# Mutating a minibinder against antitoxin HigA-1

The target is antitoxin HigA-1 from Rhodospirillaceae.

Target sequence: MYKLNREPTHPGVILKEFFLEPNNISVLAFAAEAGLSRKHLSQIVNGHAGITPDTAVRIAAVIGNTAQFWMNGQTAYDLWHAEKRLAEGKPVRRNAFAIKRRDEAA

Starting minibinder: SNLAFNQLVIADYKDGDKDKQLLFIADPFGQWISIDGKKIALKDLPATLEIKSENEFTLTIKLDGKTITLKYKNGEVEVTVQ

All structures and binding outcomes below are computed predictions, not measurements.

## Variant 1

The binder mutations p.Ile10Tyr/p.Gln21Asn are predicted to leave binding about the same. On strand 1, Tyr10 keeps isoleucine's packing against target Leu4 and Pro8, reaches Thr9, Ile14, Gly73 and Ala76, and hydrogen-bonds to the Thr9 backbone. On strand 2, the shorter Asn21 loses glutamine's hydrogen bond to the target Arg6 backbone, so gain and loss may cancel. The starting design remains the reference, meaning the best design so far.

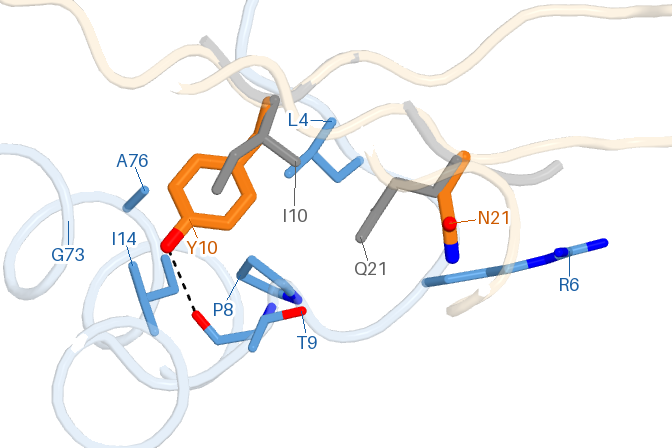
Binder p.Ile10Tyr/p.Gln21Asn with target Leu4, Arg6, Pro8, Thr9 and Ile14, showing old side chains in gray, new ones in orange and target residues in blue. The close-ups each come from a single predicted structure, whose polar contacts are dashed; the discussion ignores those that don't recur across predictions.

## Variant 2

On its own, p.Leu23Lys is predicted to diminish binding. Leu23, on binder strand 2, packs against target Ile14 and Phe18, whereas the lysine variant cannot be placed reliably. This greasy patch probably offers little to compensate a charged group. Leucine stays.

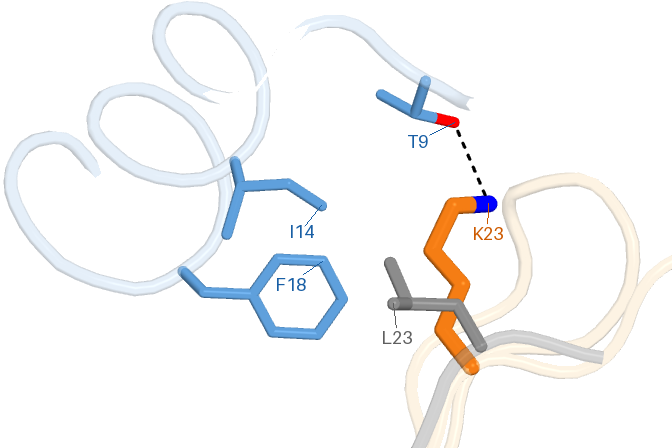
Binder p.Leu23Lys beside target Thr9, Ile14 and Phe18.

## Variant 3

With p.Leu8Met/p.Leu23Phe/p.Asp36Glu/p.Val77Ala, predicted binding diminishes. In the reference, Leu8 rests on target Phe69 and Gly73, Leu23 on Ile14 and Phe18, and Val77 on Tyr2, while loop residue Asp36 forms a salt bridge with target Arg6. The replacements preserve chemical character but alter size or shape, which may spoil the fit. The pose is too uncertain to reveal a culprit, and none is kept.

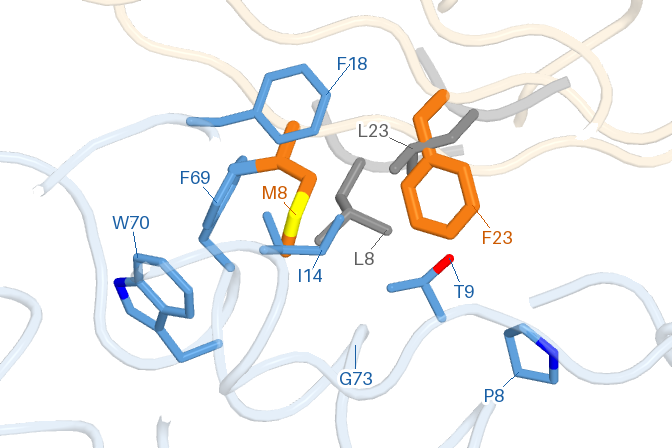
Binder p.Leu8Met/p.Leu23Phe near target Ile14, Phe18, Phe69 and Gly73.

## Variant 4

The pair p.Ala11Leu/p.Phe29Glu is predicted to diminish binding. Binder Ala11 only grazes target Tyr2 and Leu4, but loop residue Phe29 packs against target Phe19 and Asn23. No dependable pose emerges. Trading a ring for a carboxylate beside target Phe19 is a plausible cause, though not an isolated one. The reference stands.

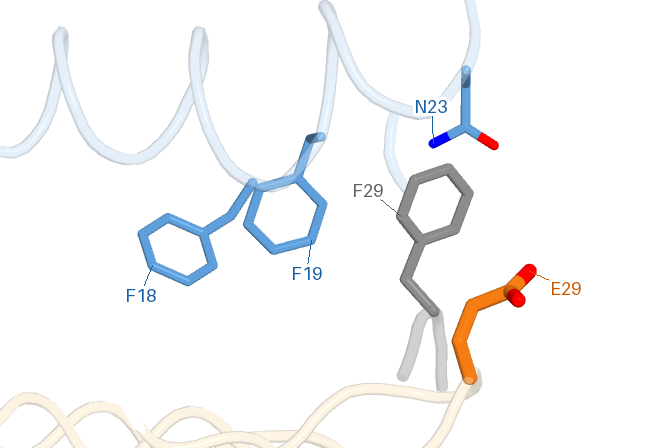
Binder p.Phe29Glu with target Phe18, Phe19 and Asn23.

## Variant 5

Together, p.Asp19Glu/p.Phe29Met/p.Ile51Val/p.Val77Ala are predicted to boost binding, and this variant becomes the reference. Met29 retains the contact with target Phe19 and reaches Ile63 in place of Asn23, perhaps because a flexible nonpolar chain settles well between them. Binder Glu19 preserves the backbone hydrogen bond to target Arg6, and binder Asp27 gains a hydrogen bond to target Asn65. Ala77 gives up the packing on target Tyr2, and position 51 remains off the interface. No single mutation can claim the gain.

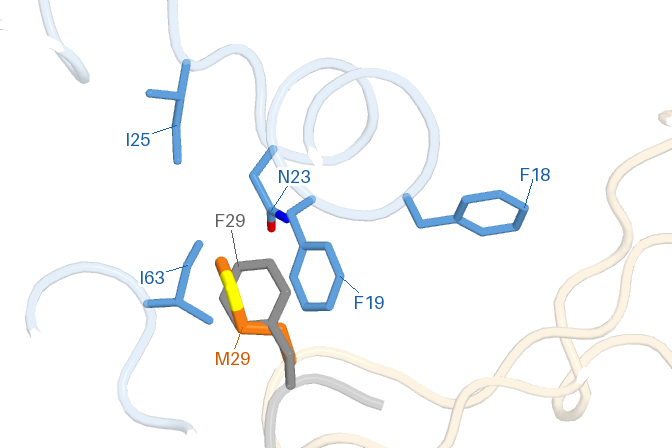
Binder p.Phe29Met among target Phe18, Phe19, Asn23, Ile25 and Ile63.

## Variant 6

The mutation p.Asp27Ser is predicted to boost binding greatly, giving a new reference. On strand 2, Ser27 still packs against target Phe19 but lacks aspartate's hydrogen bond to Asn65. Binder Asn6 now meets target Asn65 and binder Pro28 meets target Gly64, while binder Leu8 loses target Gly73. A small, neutral side chain probably avoids the cost of shielding a charge from water and lets neighboring residues approach, outweighing the lost bond.

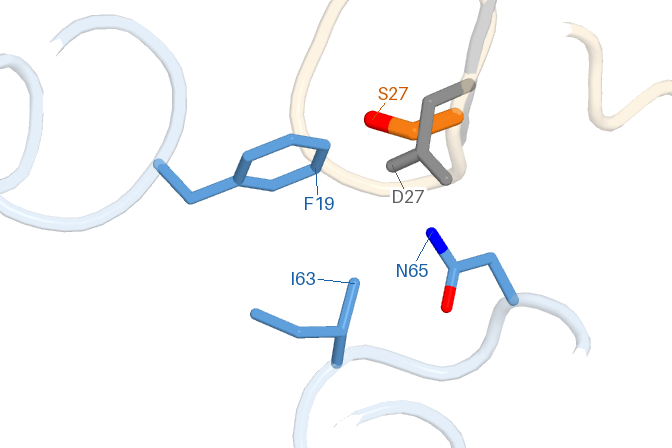
Binder p.Asp27Ser with target Phe19, Ile63 and Asn65.

## Variant 7

Predicted binding diminishes sharply with p.Asp12Gly/p.Ala77Trp. Asp12, on binder strand 1, packs against target Leu4 and Asn5 and hydrogen-bonds to the backbone of Asn5 and Arg6. Glycine loses those bonds and only brushes the loop. New packing of Trp77 on target Lys3 and binder Glu19 on target Asn5 does not compensate. Losing the carboxylate anchor is the likelier cause, and both mutations are dropped.

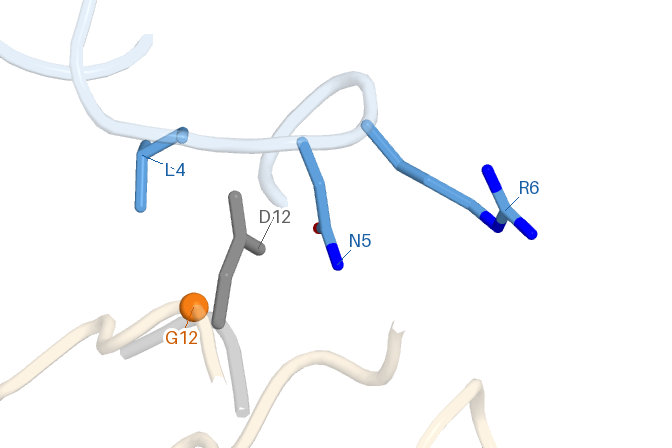
Binder p.Asp12Gly beside target Leu4, Asn5 and Arg6.

## Variant 8

For p.Leu23Arg/p.Ser27Gln, the prediction is greatly diminished binding. The variant's position on the target is unresolved. Arginine brings charge to the site facing target Ile14 and Phe18, as lysine did, and glutamine adds bulk where serine sits against target Phe19. Either could be responsible, and neither is retained.

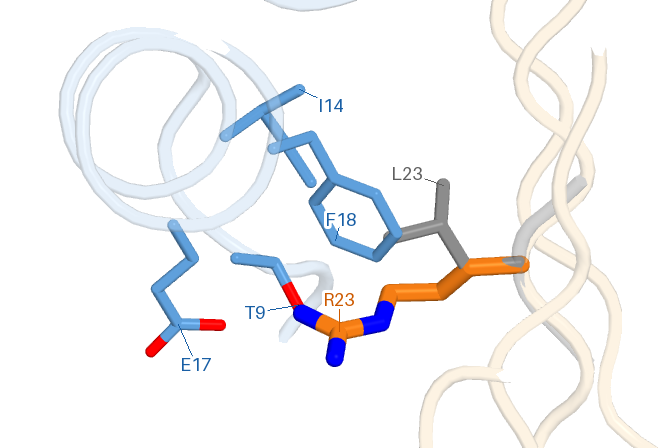
Binder p.Leu23Arg with target Thr9, Ile14, Glu17 and Phe18.

## Variant 9

The combination p.Asp12Met/p.Glu19Gln/p.Ser27Asp/p.Ala77Glu is predicted to diminish binding severely. No trustworthy pose is available, but Met12 lacks the carboxylate that held the target's Asn5 and Arg6 backbone, and Asp27 reverses a favorable mutation. Gln19 may matter less, since that position bonds to target Arg6 through its backbone, and position 77 was only skimming target Tyr2. The reference is unchanged.

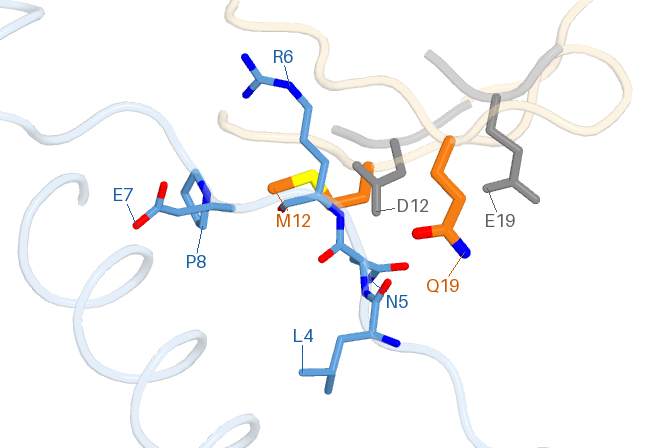
Binder p.Asp12Met/p.Glu19Gln along the target loop from Leu4 to Pro8.

## Variant 10

Introducing p.Leu23Tyr/p.Glu76His is predicted to diminish binding. Tyr23 hydrogen-bonds to target Thr9 and keeps Ile14, but abandons leucine's packing on Phe18. His76, on strand 8, packs against target Tyr2. Binder Pro28 gains target Asn65, while binder Trp32 loses target Pro22. The new polar bonds seem a poor exchange for the hydrophobic fit, and the pair is set aside.

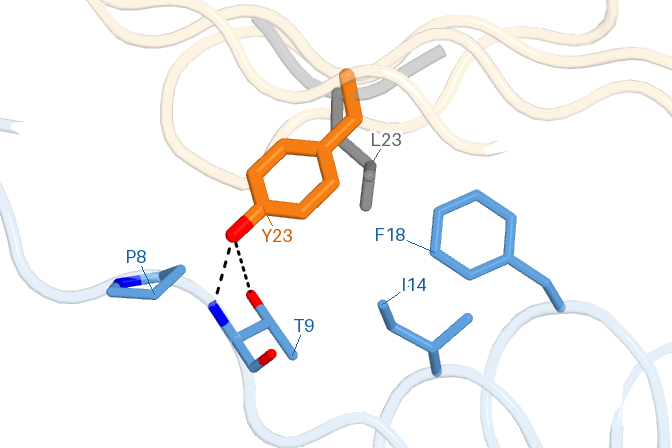
Binder p.Leu23Tyr with target Pro8, Thr9, Ile14 and Phe18.

## Variant 11

Little change in binding is predicted for p.Gln7His/p.Ala11Trp/p.Asp12Glu/p.Glu76Asp. Glu12 reproduces aspartate's packing and its hydrogen bonds to the target Asn5 and Arg6 backbone, suggesting that either acid serves. Binder Glu19 adds a hydrogen bond to target Asn5. His7 grazes target Phe69 as glutamine did, and Trp11 and Asp76 make no lasting contact. The reference holds.

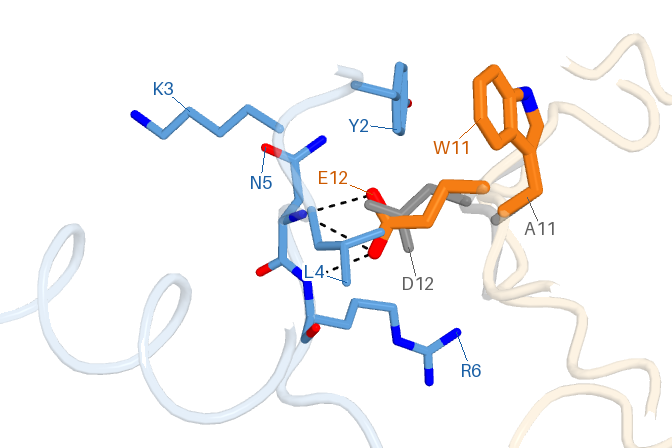
Binder p.Asp12Glu/p.Ala11Trp beside target Tyr2 through Arg6.

## Variant 12

The set p.Asn2Ser/p.Ile25Val/p.Ser27Asp/p.Glu76Asn is predicted to diminish binding markedly and is discarded. Binder Val25 still touches target Phe18, Phe19 and Phe69, and positions 2 and 76 remain peripheral. With Asp27 back beside target Phe19, binder Asn6, Pro28 and Met29 lose target Asn65, Gly64 and Asn23, respectively. This largely mirrors variant 6 and points to the aspartate, although the smaller valine may contribute.

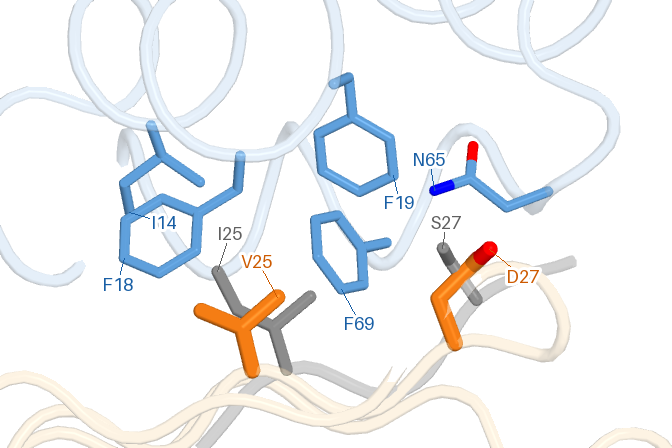
Binder p.Ile25Val/p.Ser27Asp with target Ile14, Phe18, Phe19, Asn65 and Phe69.

## Variant 13

With p.Ser27Asn/p.Pro28Met/p.Met29Gln/p.Asp36Ser, binding is predicted to diminish steeply. Asn27 still meets target Phe19, but Met28 hardly reaches Gly64. Gln29 trades packing on target Phe19 and Ile63 for a hydrogen bond to Asn23, and Ser36 forfeits the salt bridge to target Arg6. Binder Trp32 and Ser34 also lose target Pro22 and Phe18, respectively. Any of these losses could matter, and nothing is carried forward.

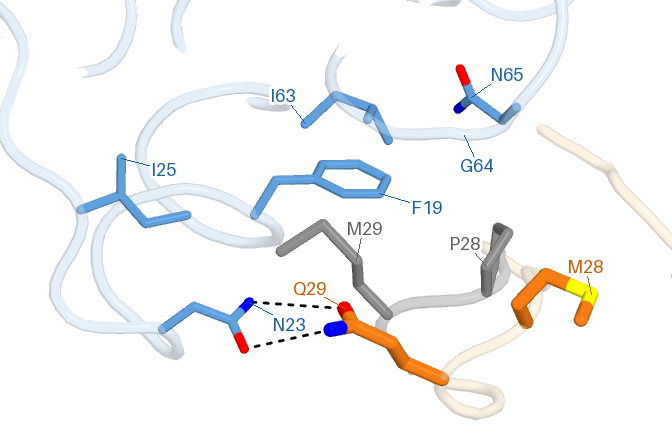
Binder p.Met29Gln/p.Pro28Met near target Phe19, Asn23, Ile63 and Gly64.

## Variant 14

The mutations p.Ala26Tyr/p.Glu76Phe leave predicted binding essentially unchanged. Tyr26, on strand 2, only skims target Phe69, as alanine did. Phe76 brushes target Met1 instead of Tyr2. Neither ring finds a surface to pack against, which probably explains the indifference. The reference stays.

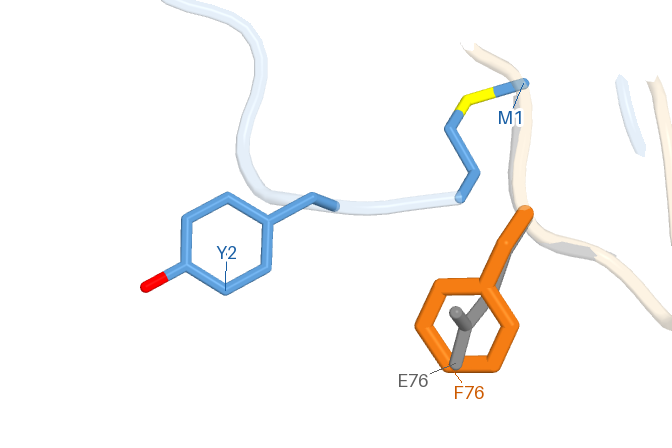
Binder p.Glu76Phe with target Met1 and Tyr2.

## Variant 15

Making p.Leu8Glu/p.Ile25Gln is predicted to diminish binding greatly. In the reference, binder Leu8 packs on target Ile14 and Phe69, and binder Ile25 on target Phe18, Phe19 and Phe69. The variant has no reliable binding mode, plausibly because charged and polar groups now face this hydrophobic surface. Both original residues stay.

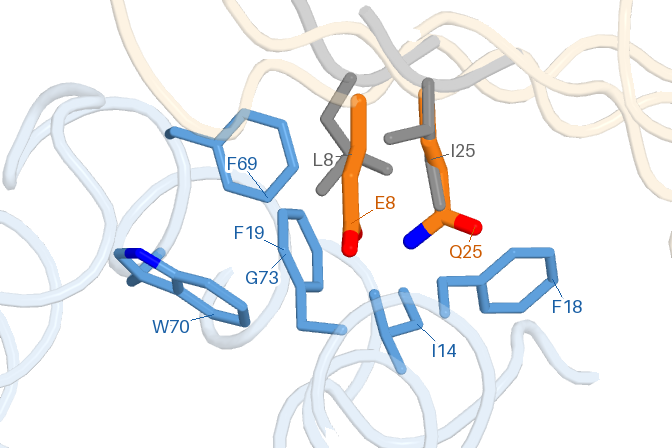
Binder p.Leu8Glu/p.Ile25Gln, overlaid on the reference's pose, with target Ile14, Phe18, Phe19 and Phe69.

## Variant 16

The pair p.Ile40Ser/p.Asn55Asp is predicted to boost binding and becomes the reference. Neither position 40, on strand 4, nor loop position 55 makes steady contact with the target, before or after. Binder Gln21 loses its packing on target Arg6 but keeps its hydrogen bond to that backbone. The contacts do not explain the gain.

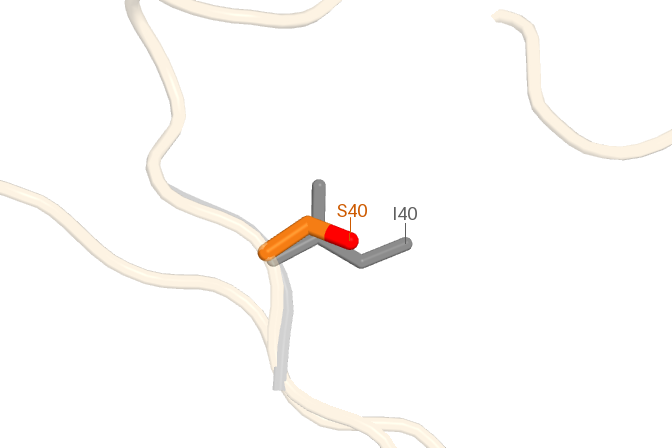
Binder p.Ile40Ser, with no target residue near enough to be drawn.

## The best design and what the target favors

Variant 16 is the best design overall, with a confidently modelled interface and predicted binding far above the start. It carries p.Asp19Glu/p.Asp27Ser/p.Phe29Met/p.Ile40Ser/p.Ile51Val/p.Asn55Asp/p.Val77Ala.

Final sequence: SNLAFNQLVIADYKDGDKEKQLLFIASPMGQWISIDGKKSALKDLPATLEVKSEDEFTLTIKLDGKTITLKYKNGEAEVTVQ

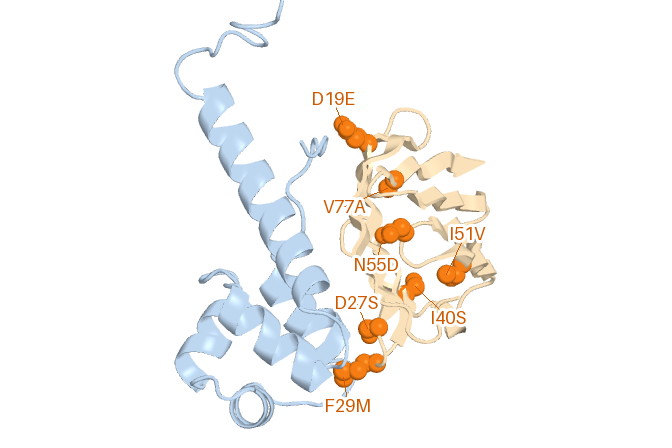
The final complex, with the target in pale blue, the binder in pale orange and side chains that differ from the start as orange spheres.

The predictions favor nonpolar side chains over the target's Ile14, Phe18, Phe19, Ile63 and Phe69: binder Leu8, Leu23, Ile25 and Met29, supported by Trp32 and the unmutated Lys39 against target Phe18. Every variant placing a polar or charged residue at binder positions 8, 23, 25 or 29 fares worse, although only p.Leu23Lys is tested alone. Position 27 favors small, neutral serine, the only gain traced to one mutation, with Pro28 beside it against target Gly64 and Asn65.

Along the target's N-terminal loop, the predictions favor an acid at binder position 12 to hold the Asn5 and Arg6 backbone, Asp36 to pair with Arg6, and continued hydrogen bonding from positions 19 and 21. Binder position 10 accommodates isoleucine or tyrosine against target Leu4 and Pro8. They argue against removing the acid at 12, putting charge or bulk at 27, or trading hydrophobic packing for hydrogen bonds. Large rings at the peripheral binder positions 11, 26 and 76 bring no predicted benefit.